# Design review: a minibinder against the anti-sigma B factor antagonist

The target was the anti-sigma B factor antagonist from Rhodospirillaceae.

Target sequence: MILKQQDNTAVVHLSGALTHTAFGRFNDVLDHMRATGAQSYVLDLAEVPFIDSSGIGMLLMSQEVAEQRECSLTLRCVEPAVWSILEQAHVTELFVLEDGRTSEAA

Starting minibinder sequence: SPVTFEELQKIADEFAKLLAMDLDDEILEKLIRLTRLFGILIMKYFIRLDNIIKSDKSSKKEKKEADKNAKEAVKLDKKFQAYVFELLDKLNQ

The two are predicted to dock like this:
Amino acid sequence: MILKQQDNTAVVHLSGALTHTAFGRFNDVLDHMRATGAQSYVLDLAEVPFIDSSGIGMLLMSQEVAEQRECSLTLRCVEPAVWSILEQAHVTELFVLEDGRTSEAA
Amino acid sequence: SPVTFEELQKIADEFAKLLAMDLDDEILEKLIRLTRLFGILIMKYFIRLDNIIKSDKSSKKEKKEADKNAKEAVKLDKKFQAYVFELLDKLNQ
């Protein structure tokens, strides 16, 4: 899990399964967002083959923090299997989506 | 108040109960809400346990108990994930 920031945009490259094992490093991302970090965050899921309930919780907490900080939060490169899980949990509705998978237009 | 393992277990049990029923729109909506709720609460639970494990203010006994509780939470999380996959299988029929 790697955070790279340029100007007012931070890109978080997530890797491996988004399960309980990722929560420590993901909490570092949440702390970065809570501090005056960036105005725009991108969560890149290109290297995330699997997500479980803990991973859903991580994404939901990031959206909650983004709303509180009034920063933008975008998901990108979501693999089909992960997308299906997020869509069923209605998580995709809460994010701006980039590259490929998008929610139905409102 | 802090998330308890008992609360997480109750959510998982309710999910399993509803999953065994005929899935209409109302039951599906409840299952989706429980999925989201479990995800948020299990994440908060793991963060709290991790904070205890990493803190210099925690005793060795407290760290050992938190590690044990984290291992039990992992088992519950895996069980809950199996329920979620069972739901997905049903929806793809």
């Amino acid at each position: 899990m790697i955070l790279k920031q340029q100007d007012n945009t931070a890109v978080v490259h997530l890797s491996g399964a988004l399960t309980h094992t990722a929560f420590g490093r993901f909490n570092d991302v949440l702390d970065h967002m809570r501090a005056t970090g960036a105005q725009s965050y991108v969560l890149d899921l290109a290297e995330v083959p699997f997500i479980d309930s803990s991973g859903i919780g991580m994404l939901l907490m990031s959206q909650e923090v983004a709303e509180q900080r009034e920063c933008s939060l975008t998901l990108r490169c979501v693999e089909p299997a992960v997308w299906s899980i997020l869509e069923q949990a209605h998580v995709t509705e809460l994010f701006v989506l980039e590259d490929g998978r998008t929610s139905e237009a409102a | 108040s802090p998330v308890t393992f008992e609360e997480l277990q109750k959510i998982a049990d309710e999910f399993a109960k509803l999953l065994a029923m005929d899935l209409d729109d109302e039951i599906l909506e409840k299952l989706i809400r429980l999925t989201r709720l479990f995800g948020i609460l299990i994440m908060k639970y793991f963060i709290r346990l991790d904070n205890i494990i990493k803190s210099d203010k925690s005793s060795k006994k407290e760290k050992k108990e938190a590690d044990k509780n984290a291992k039990e939470a992992v088992k519950l999380d895996k069980k809950f994930q199996a329920y979620v996959f069972e739901l997905l299988d049903k929806l793809n029929q």

All structures and binding outcomes described here were predicted by computation, and none was measured experimentally.

## Trial 1: p.Gln81Tyr

The mutation p.Gln81Tyr, in helix 3 of the binder, was predicted to be neutral. The starting design had no reliable placement on the target, so there were no earlier contacts to compare. Tyr81 lay against target Phe50, Ile51, Asp52 and Ile85 and hydrogen-bonded to the Ile51 backbone. These plausible contacts brought no clear gain, and the starting design remained the template, the running best on which each mutation was made.

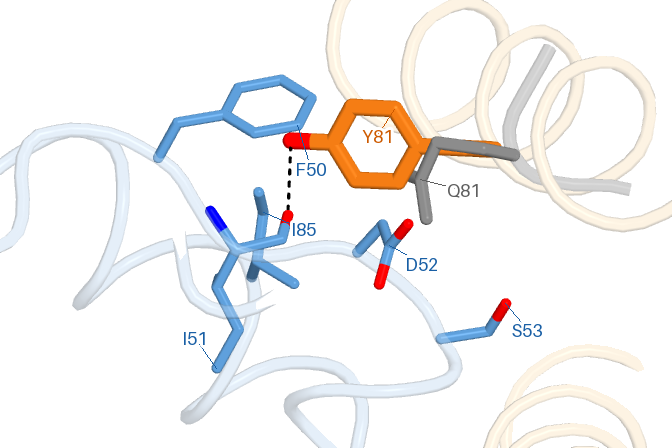
Binder p.Gln81Tyr, with the old side chain in gray, the new one in orange, and target Phe50, Ile51, Asp52, Ser53 and Ile85 in blue. Here and below, any dashes link polar atoms that lie close in one sampled model; the description keeps to bonds found in a majority of the models.

## Trial 2: p.Val74Leu

Also in helix 3, p.Val74Leu came out behind in the prediction and was dropped. Leucine kept the position hydrophobic while lengthening the side chain. Neither version of the binder could be placed on the target with confidence, so contacts offered no explanation.

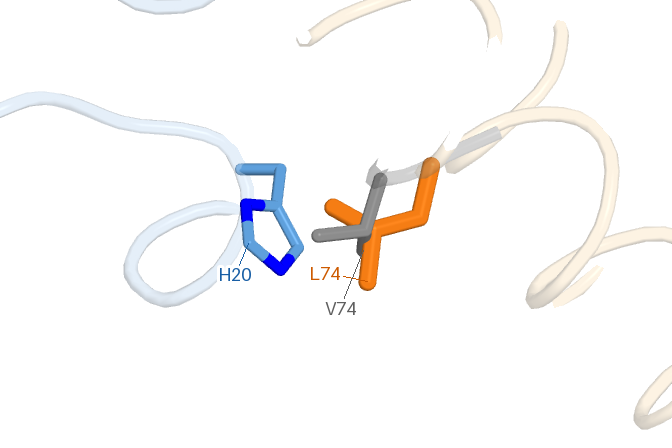
Binder p.Val74Leu beside target His20.

## Trial 3: p.Lys78Glu

A charge reversal in helix 3, p.Lys78Glu, was computed to be favorable and gave the new template. The binder now adopted a credible pose, although its Glu78 made no consistent contact with the target. The benefit was presumably indirect, perhaps through a better charge balance along a lysine-rich stretch of the binder.

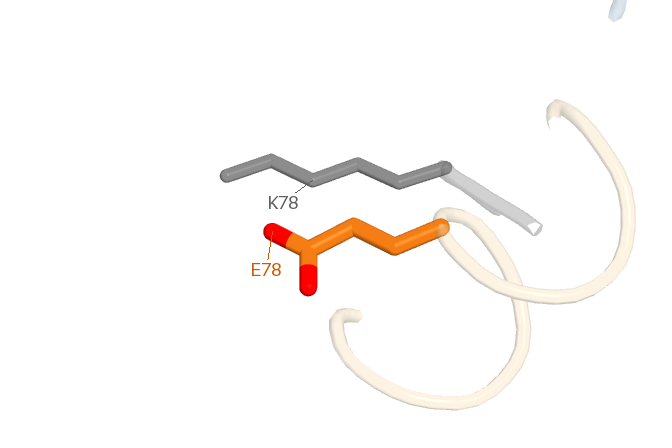
Binder p.Lys78Glu, with no target residue near enough to be drawn.

## Trial 4: p.Lys44Glu

The same reversal in helix 2, p.Lys44Glu, was predicted to be strongly deleterious and was discarded. Binder Lys44 had rested against target Met61, whereas the variant had no dependable pose. Lysine's long hydrocarbon stem may have suited the methionine better than the shorter glutamate, whose charge could also have been repelled by nearby target Glu64.

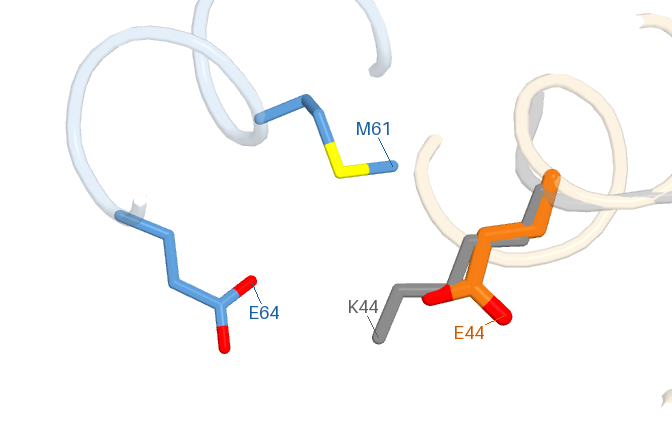
Binder p.Lys44Glu with target Met61 and Glu64.

## Trial 5: p.Ile40Glu

With p.Ile40Glu in helix 2, the design came out behind in the prediction, and the template stood. Binder Ile40 had packed against target Leu60, while glutamate only grazed Leu60 and Gly57. Other contacts shifted: binder Ile32 moved from target His90 to Gln88, and binder Ile47 from target Asn27 to Phe23. A carboxylate was probably a poor substitute for hydrocarbon on this nonpolar patch.

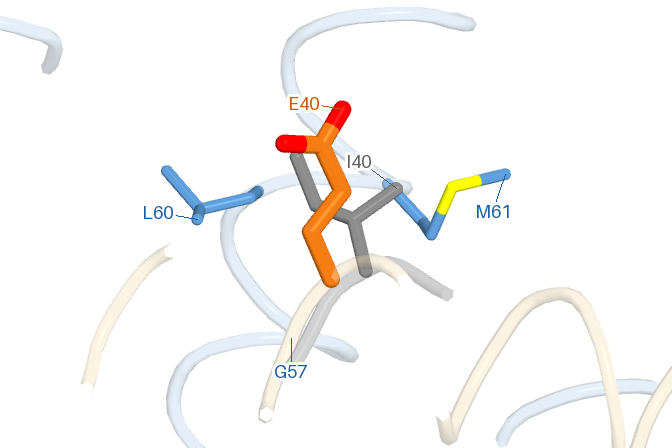
Binder p.Ile40Glu with target Gly57, Leu60 and Met61.

## Trial 6: p.Arg36Val

The helix 2 mutation p.Arg36Val was computed to be highly unfavorable and was not kept. Binder Arg36 had lain against target Leu60 and Val91 and hydrogen-bonded to the backbone of target Ala89. With valine, the binder's placement became uncertain. A short nonpolar side chain could supply neither arginine's reach nor its hydrogen bond, which likely accounted for the loss.

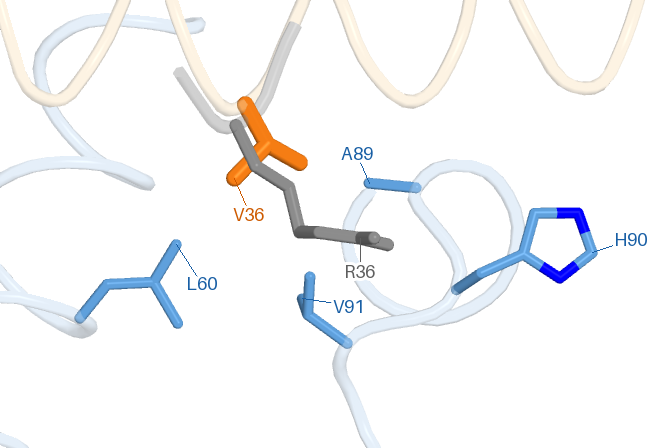
Binder p.Arg36Val with target Leu60, Ala89, His90 and Val91.

## Trial 7: p.Met43Arg

Further along helix 2, p.Met43Arg fell far behind in the prediction and was set aside. Binder Met43 had contacted target Phe23 and Met58, and no trustworthy pose emerged with arginine. Burying a large charged group against these hydrophobic residues would be expected to carry a heavy cost in lost hydration.

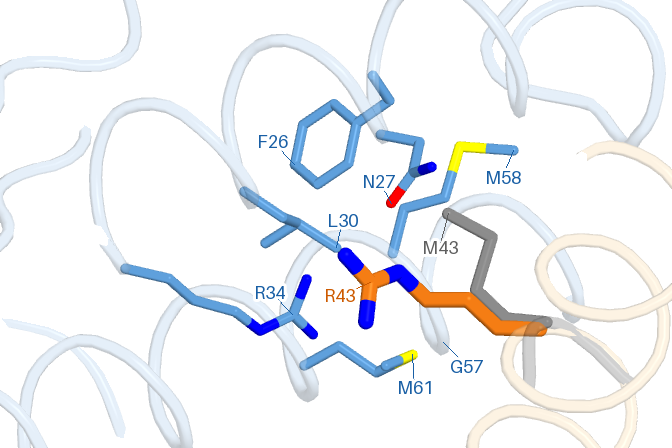
Binder p.Met43Arg, overlaid on the template's pose, with target Phe26, Asn27, Leu30, Arg34, Gly57, Met58 and Met61.

## Trial 8: p.Arg36Tyr

An aromatic substitution, p.Arg36Tyr, was predicted to be severely deleterious, so the binder kept Arg36. Where arginine had engaged target Leu60, Val91 and the Ala89 backbone, tyrosine left the binder without a well-defined position. Bulk and a hydrogen-bond donor were apparently insufficient, perhaps because a rigid ring could not follow the path of the flexible arginine.

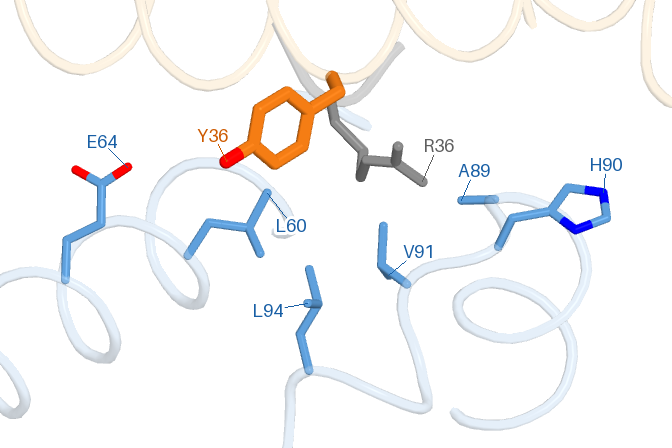
Binder p.Arg36Tyr with target Leu60, Glu64, Ala89, His90, Val91 and Leu94.

## Trial 9: p.Leu88Phe

Near the end of helix 3, p.Leu88Phe came out ahead in the prediction and joined p.Lys78Glu in the template. Both leucine and phenylalanine packed against target Gln88. The contact changes lay elsewhere, as binder Phe85 met target Ile85 and binder Phe80 left target Ser53. The broader ring may have adjusted how this end of the helix sat on the target.

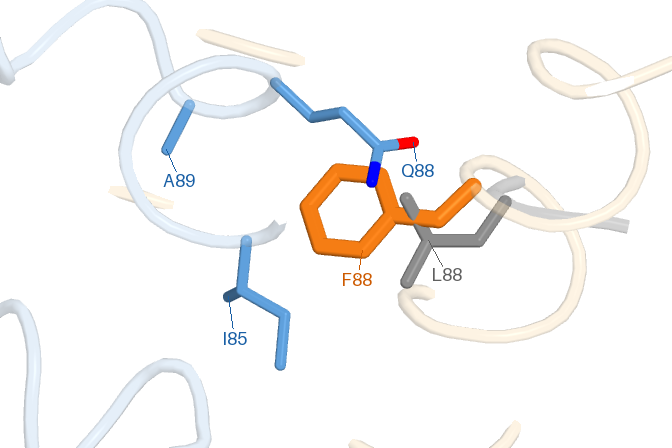
Binder p.Leu88Phe with target Ile85, Gln88 and Ala89.

## Trial 10: p.Arg36Val

Repeated on the updated template, p.Arg36Val was computed to be unfavorable and was again rejected. This time a pose survived, in which valine touched target Val91 but lacked arginine's contacts with Leu60 and the Ala89 backbone. Binder Gln81 also lost its hydrogen bond to the target Ser53 backbone, and binder Phe85 parted from target Ile85. New hydrogen bonds from binder Asp50 and Asn51 to target Asn27 evidently did not compensate.

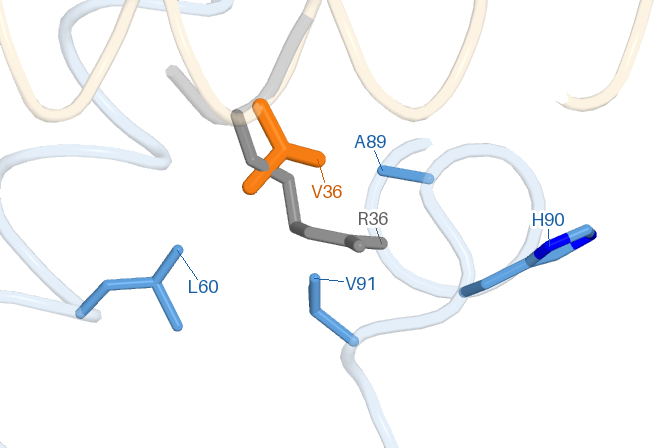
Binder p.Arg36Val with target Leu60, Ala89, His90 and Val91.

## Trial 11: p.Ile40Lys

The mutation p.Ile40Lys came out about level in the prediction and was not adopted. Lysine preserved isoleucine's packing against target Leu60 and added a salt bridge to target Glu64. Meanwhile, binder Met43 exchanged target Ser54 for Phe26 and Met61. Taken with trial 5, this suggested that the position could tolerate a charge if the side chain still covered Leu60 and complemented the neighboring acid.

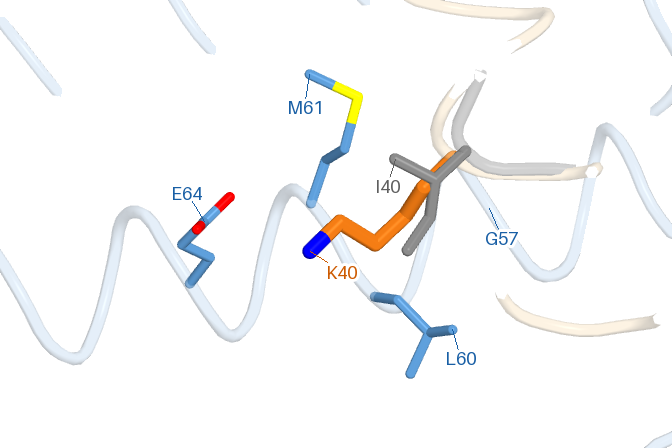
Binder p.Ile40Lys with target Gly57, Leu60, Met61 and Glu64.

## Trial 12: p.Gly39Asn

Adding a side chain in helix 2 through p.Gly39Asn was predicted to be strongly deleterious, and glycine was retained. Binder Gly39 had only brushed target Ser53, Ser54 and Gly57, yet the variant could not be positioned reliably. Glycine's value probably lay in leaving room for the binder and target helices to approach closely.

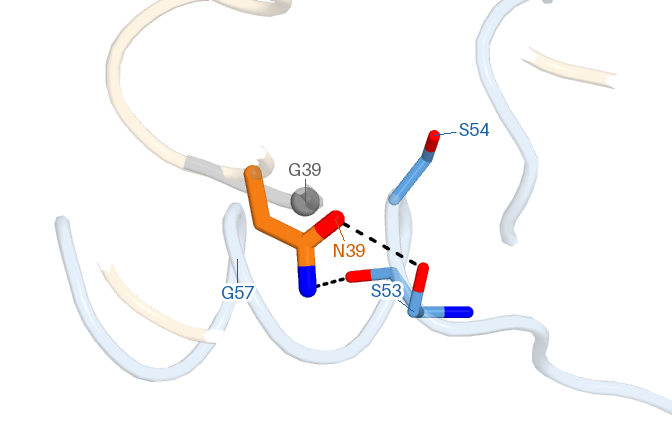
Binder p.Gly39Asn opposite target Ser53, Ser54 and Gly57.

## Trial 13: p.Gly39Asp

The acidic counterpart, p.Gly39Asp, came out far behind in the prediction and was also dropped. Aspartate replaced glycine's light touch with packing and a hydrogen bond to target Ser53. Surrounding contacts rearranged, with binder Arg36 trading target Leu60 for Leu94 and binder Asp50 losing target Phe23. Since uncharged asparagine had also fared badly, crowding seemed a likelier cause than charge alone.

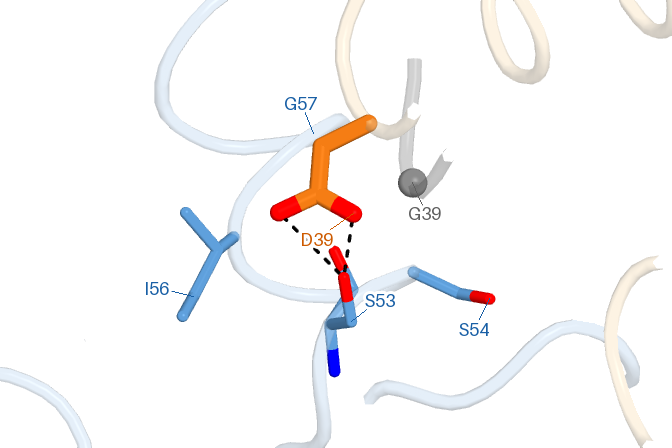
Binder p.Gly39Asp opposite target Ser53, Ser54, Ile56 and Gly57.

## Trial 14: p.Met43Ile

In helix 2, p.Met43Ile was computed to be highly favorable and was carried into the template. Isoleucine kept methionine's contacts with target Phe23, Ser54 and Met58 and added His20 and Met61. Its compact, branched shape seemed to fit this largely hydrophobic hollow more snugly than flexible methionine, without the charge that arginine had introduced.

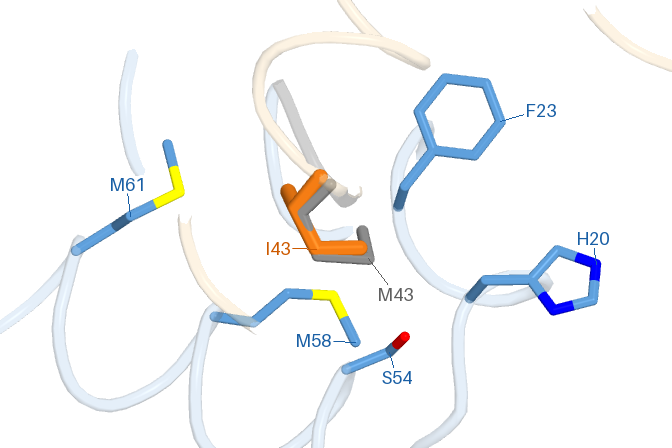
Binder p.Met43Ile with target His20, Phe23, Ser54, Met58 and Met61.

## Trial 15: p.Phe46Asn

One helical turn along, p.Phe46Asn was predicted to be severely deleterious and was not retained. Binder Phe46 had packed against target His20 and Phe23, whereas asparagine reached only Phe23. Among other shifts, binder Ile43 also lost target His20, and binder Arg36 lost target Leu60. A small polar amide probably could not replace the broad surface that phenylalanine offered to the target's rings.

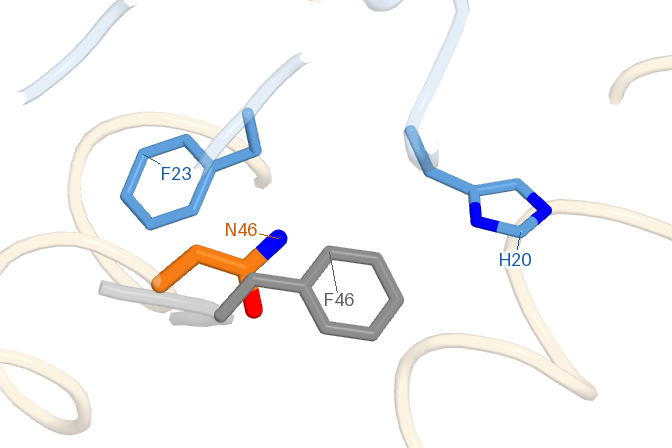
Binder p.Phe46Asn with target His20 and Phe23.

## Trial 16: p.Ile47Phe

At the adjacent position, p.Ile47Phe finished far behind in the prediction, leaving the template unchanged. Isoleucine had contacted target Phe23 and Asn27, and phenylalanine extended this to Leu30 and Met61. However, binder Ile43 lost target His20 and Phe23, and binder Ile40 lost target Gly57. The ring appeared to gain its own contacts at the expense of its neighbors' fit.

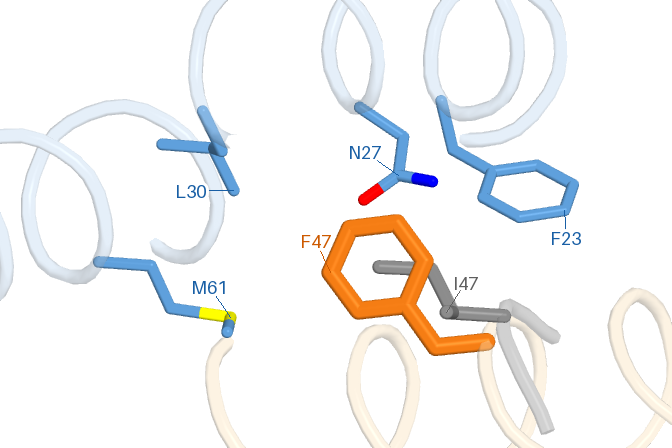
Binder p.Ile47Phe with target Phe23, Asn27, Leu30 and Met61.

## Trial 17: p.Ile47His

A more polar ring, introduced by p.Ile47His, was computed to be strongly unfavorable and was discarded. Histidine still touched target Phe23 and now hydrogen-bonded to Asn27. As in trial 16, binder Ile43 separated from target His20 and binder Ile40 from target Gly57. This shared pattern suggested that a ring here disturbed the seating of helix 2, whatever its polarity.

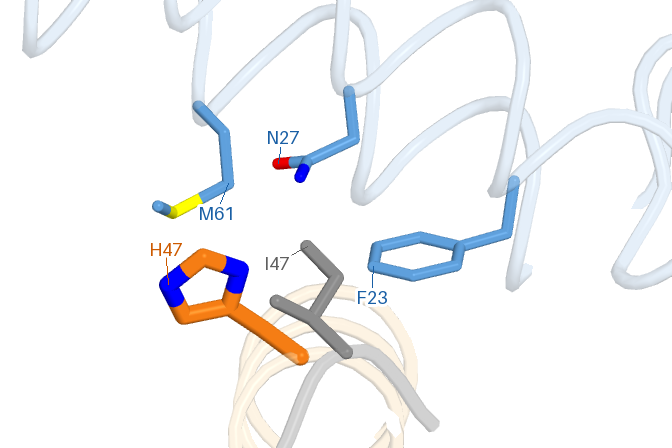
Binder p.Ile47His with target Phe23, Asn27 and Met61.

## Trial 18: p.Arg36Ala

The mutation p.Arg36Ala was predicted to be highly deleterious, and arginine stayed. Alanine made only glancing contact with target Leu60 and gave up both the Val91 packing and the hydrogen bond to the Ala89 backbone. Binder Ile47 also lost target Phe23. Together with valine and tyrosine, alanine pointed to a need for arginine's combination of length, flexibility and a hydrogen-bonding tip.

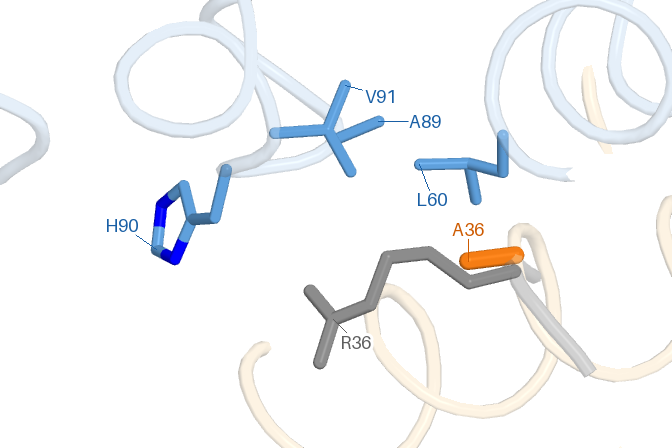
Binder p.Arg36Ala with target Leu60, Ala89, His90 and Val91.

## Trial 19: p.Gln81Glu

In helix 3, p.Gln81Glu was predicted to be neutral and was not carried forward. Binder Gln81 had rested against target Asp52 and hydrogen-bonded to the side chain and backbone of Ser53. Glutamate extended that bonding to target Ser54, but brought a negative charge close to Asp52. The added bonds and the repulsion may have roughly cancelled.

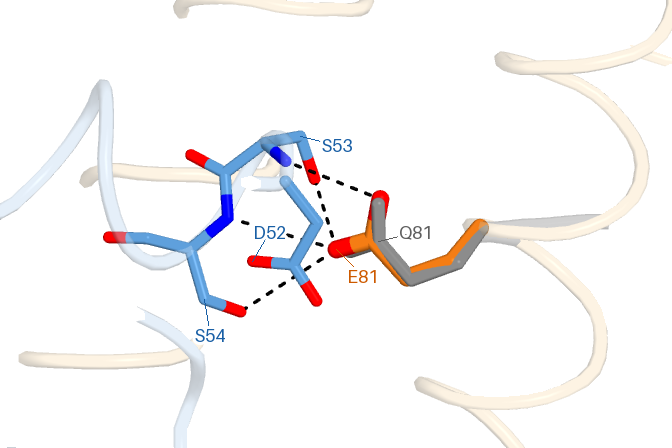
Binder p.Gln81Glu with target Asp52, Ser53 and Ser54.

## The resulting design

The best design was the template established in trial 14, p.Met43Ile/p.Lys78Glu/p.Leu88Phe. It came out far ahead of the starting design in the prediction, with a confidently modelled interface.

Final minibinder sequence: SPVTFEELQKIADEFAKLLAMDLDDEILEKLIRLTRLFGILIIKYFIRLDNIIKSDKSSKKEKKEADKNAKEAVKLDEKFQAYVFELFDKLNQ

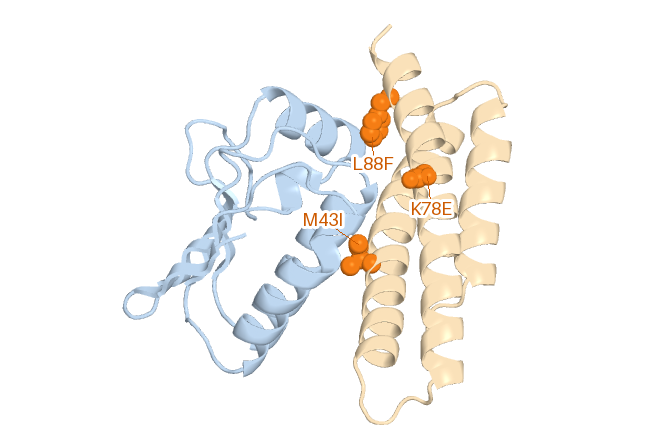
The whole final complex, with the target in pale blue, the binder in pale orange and the side chains that differ from the start as orange spheres.

## What the predictions favored

The predictions favored a closely fitted, mostly hydrophobic face on binder helix 2. Branched Ile43 sat among target His20, Phe23, Ser54, Met58 and Met61. Beside it, the binder did best with aromatic Phe46 against target His20 and Phe23, and aliphatic Ile47 against Phe23 and Asn27. Binder Arg36, spanning target Leu60, Val91 and the Ala89 backbone, outperformed every replacement tried. Binder position 40 accepted isoleucine or lysine over target Leu60, while binder Lys44 covered target Met61 and binder Gly39 appeared to allow the close approach.

On binder helix 3, phenylalanine was preferred to leucine at position 88, valine to leucine at 74, and glutamate to lysine at 78, the last without steady target contact. Binder Gln81 hydrogen-bonded to target Ser53, and neither tyrosine nor glutamate clearly changed the outcome. The final model also placed binder Ile32 against target Ala89 and His90, and binder Phe85 against target Phe50, Asp52 and Ile85. Binder Asp77 hydrogen-bonded to target His20 and Ser54, despite lying near Asp52. Preferences at binder positions 32, 77 and 85 went untested.

The binder changes to avoid, according to the predictions, were replacing Arg36, adding a side chain such as asparagine or aspartate at 39, and placing glutamate at 40 or 44, arginine at 43, a small polar residue at 46 or a ring at 47. Extra contacts at a single position were no advantage when they came at the cost of the packing along helix 2.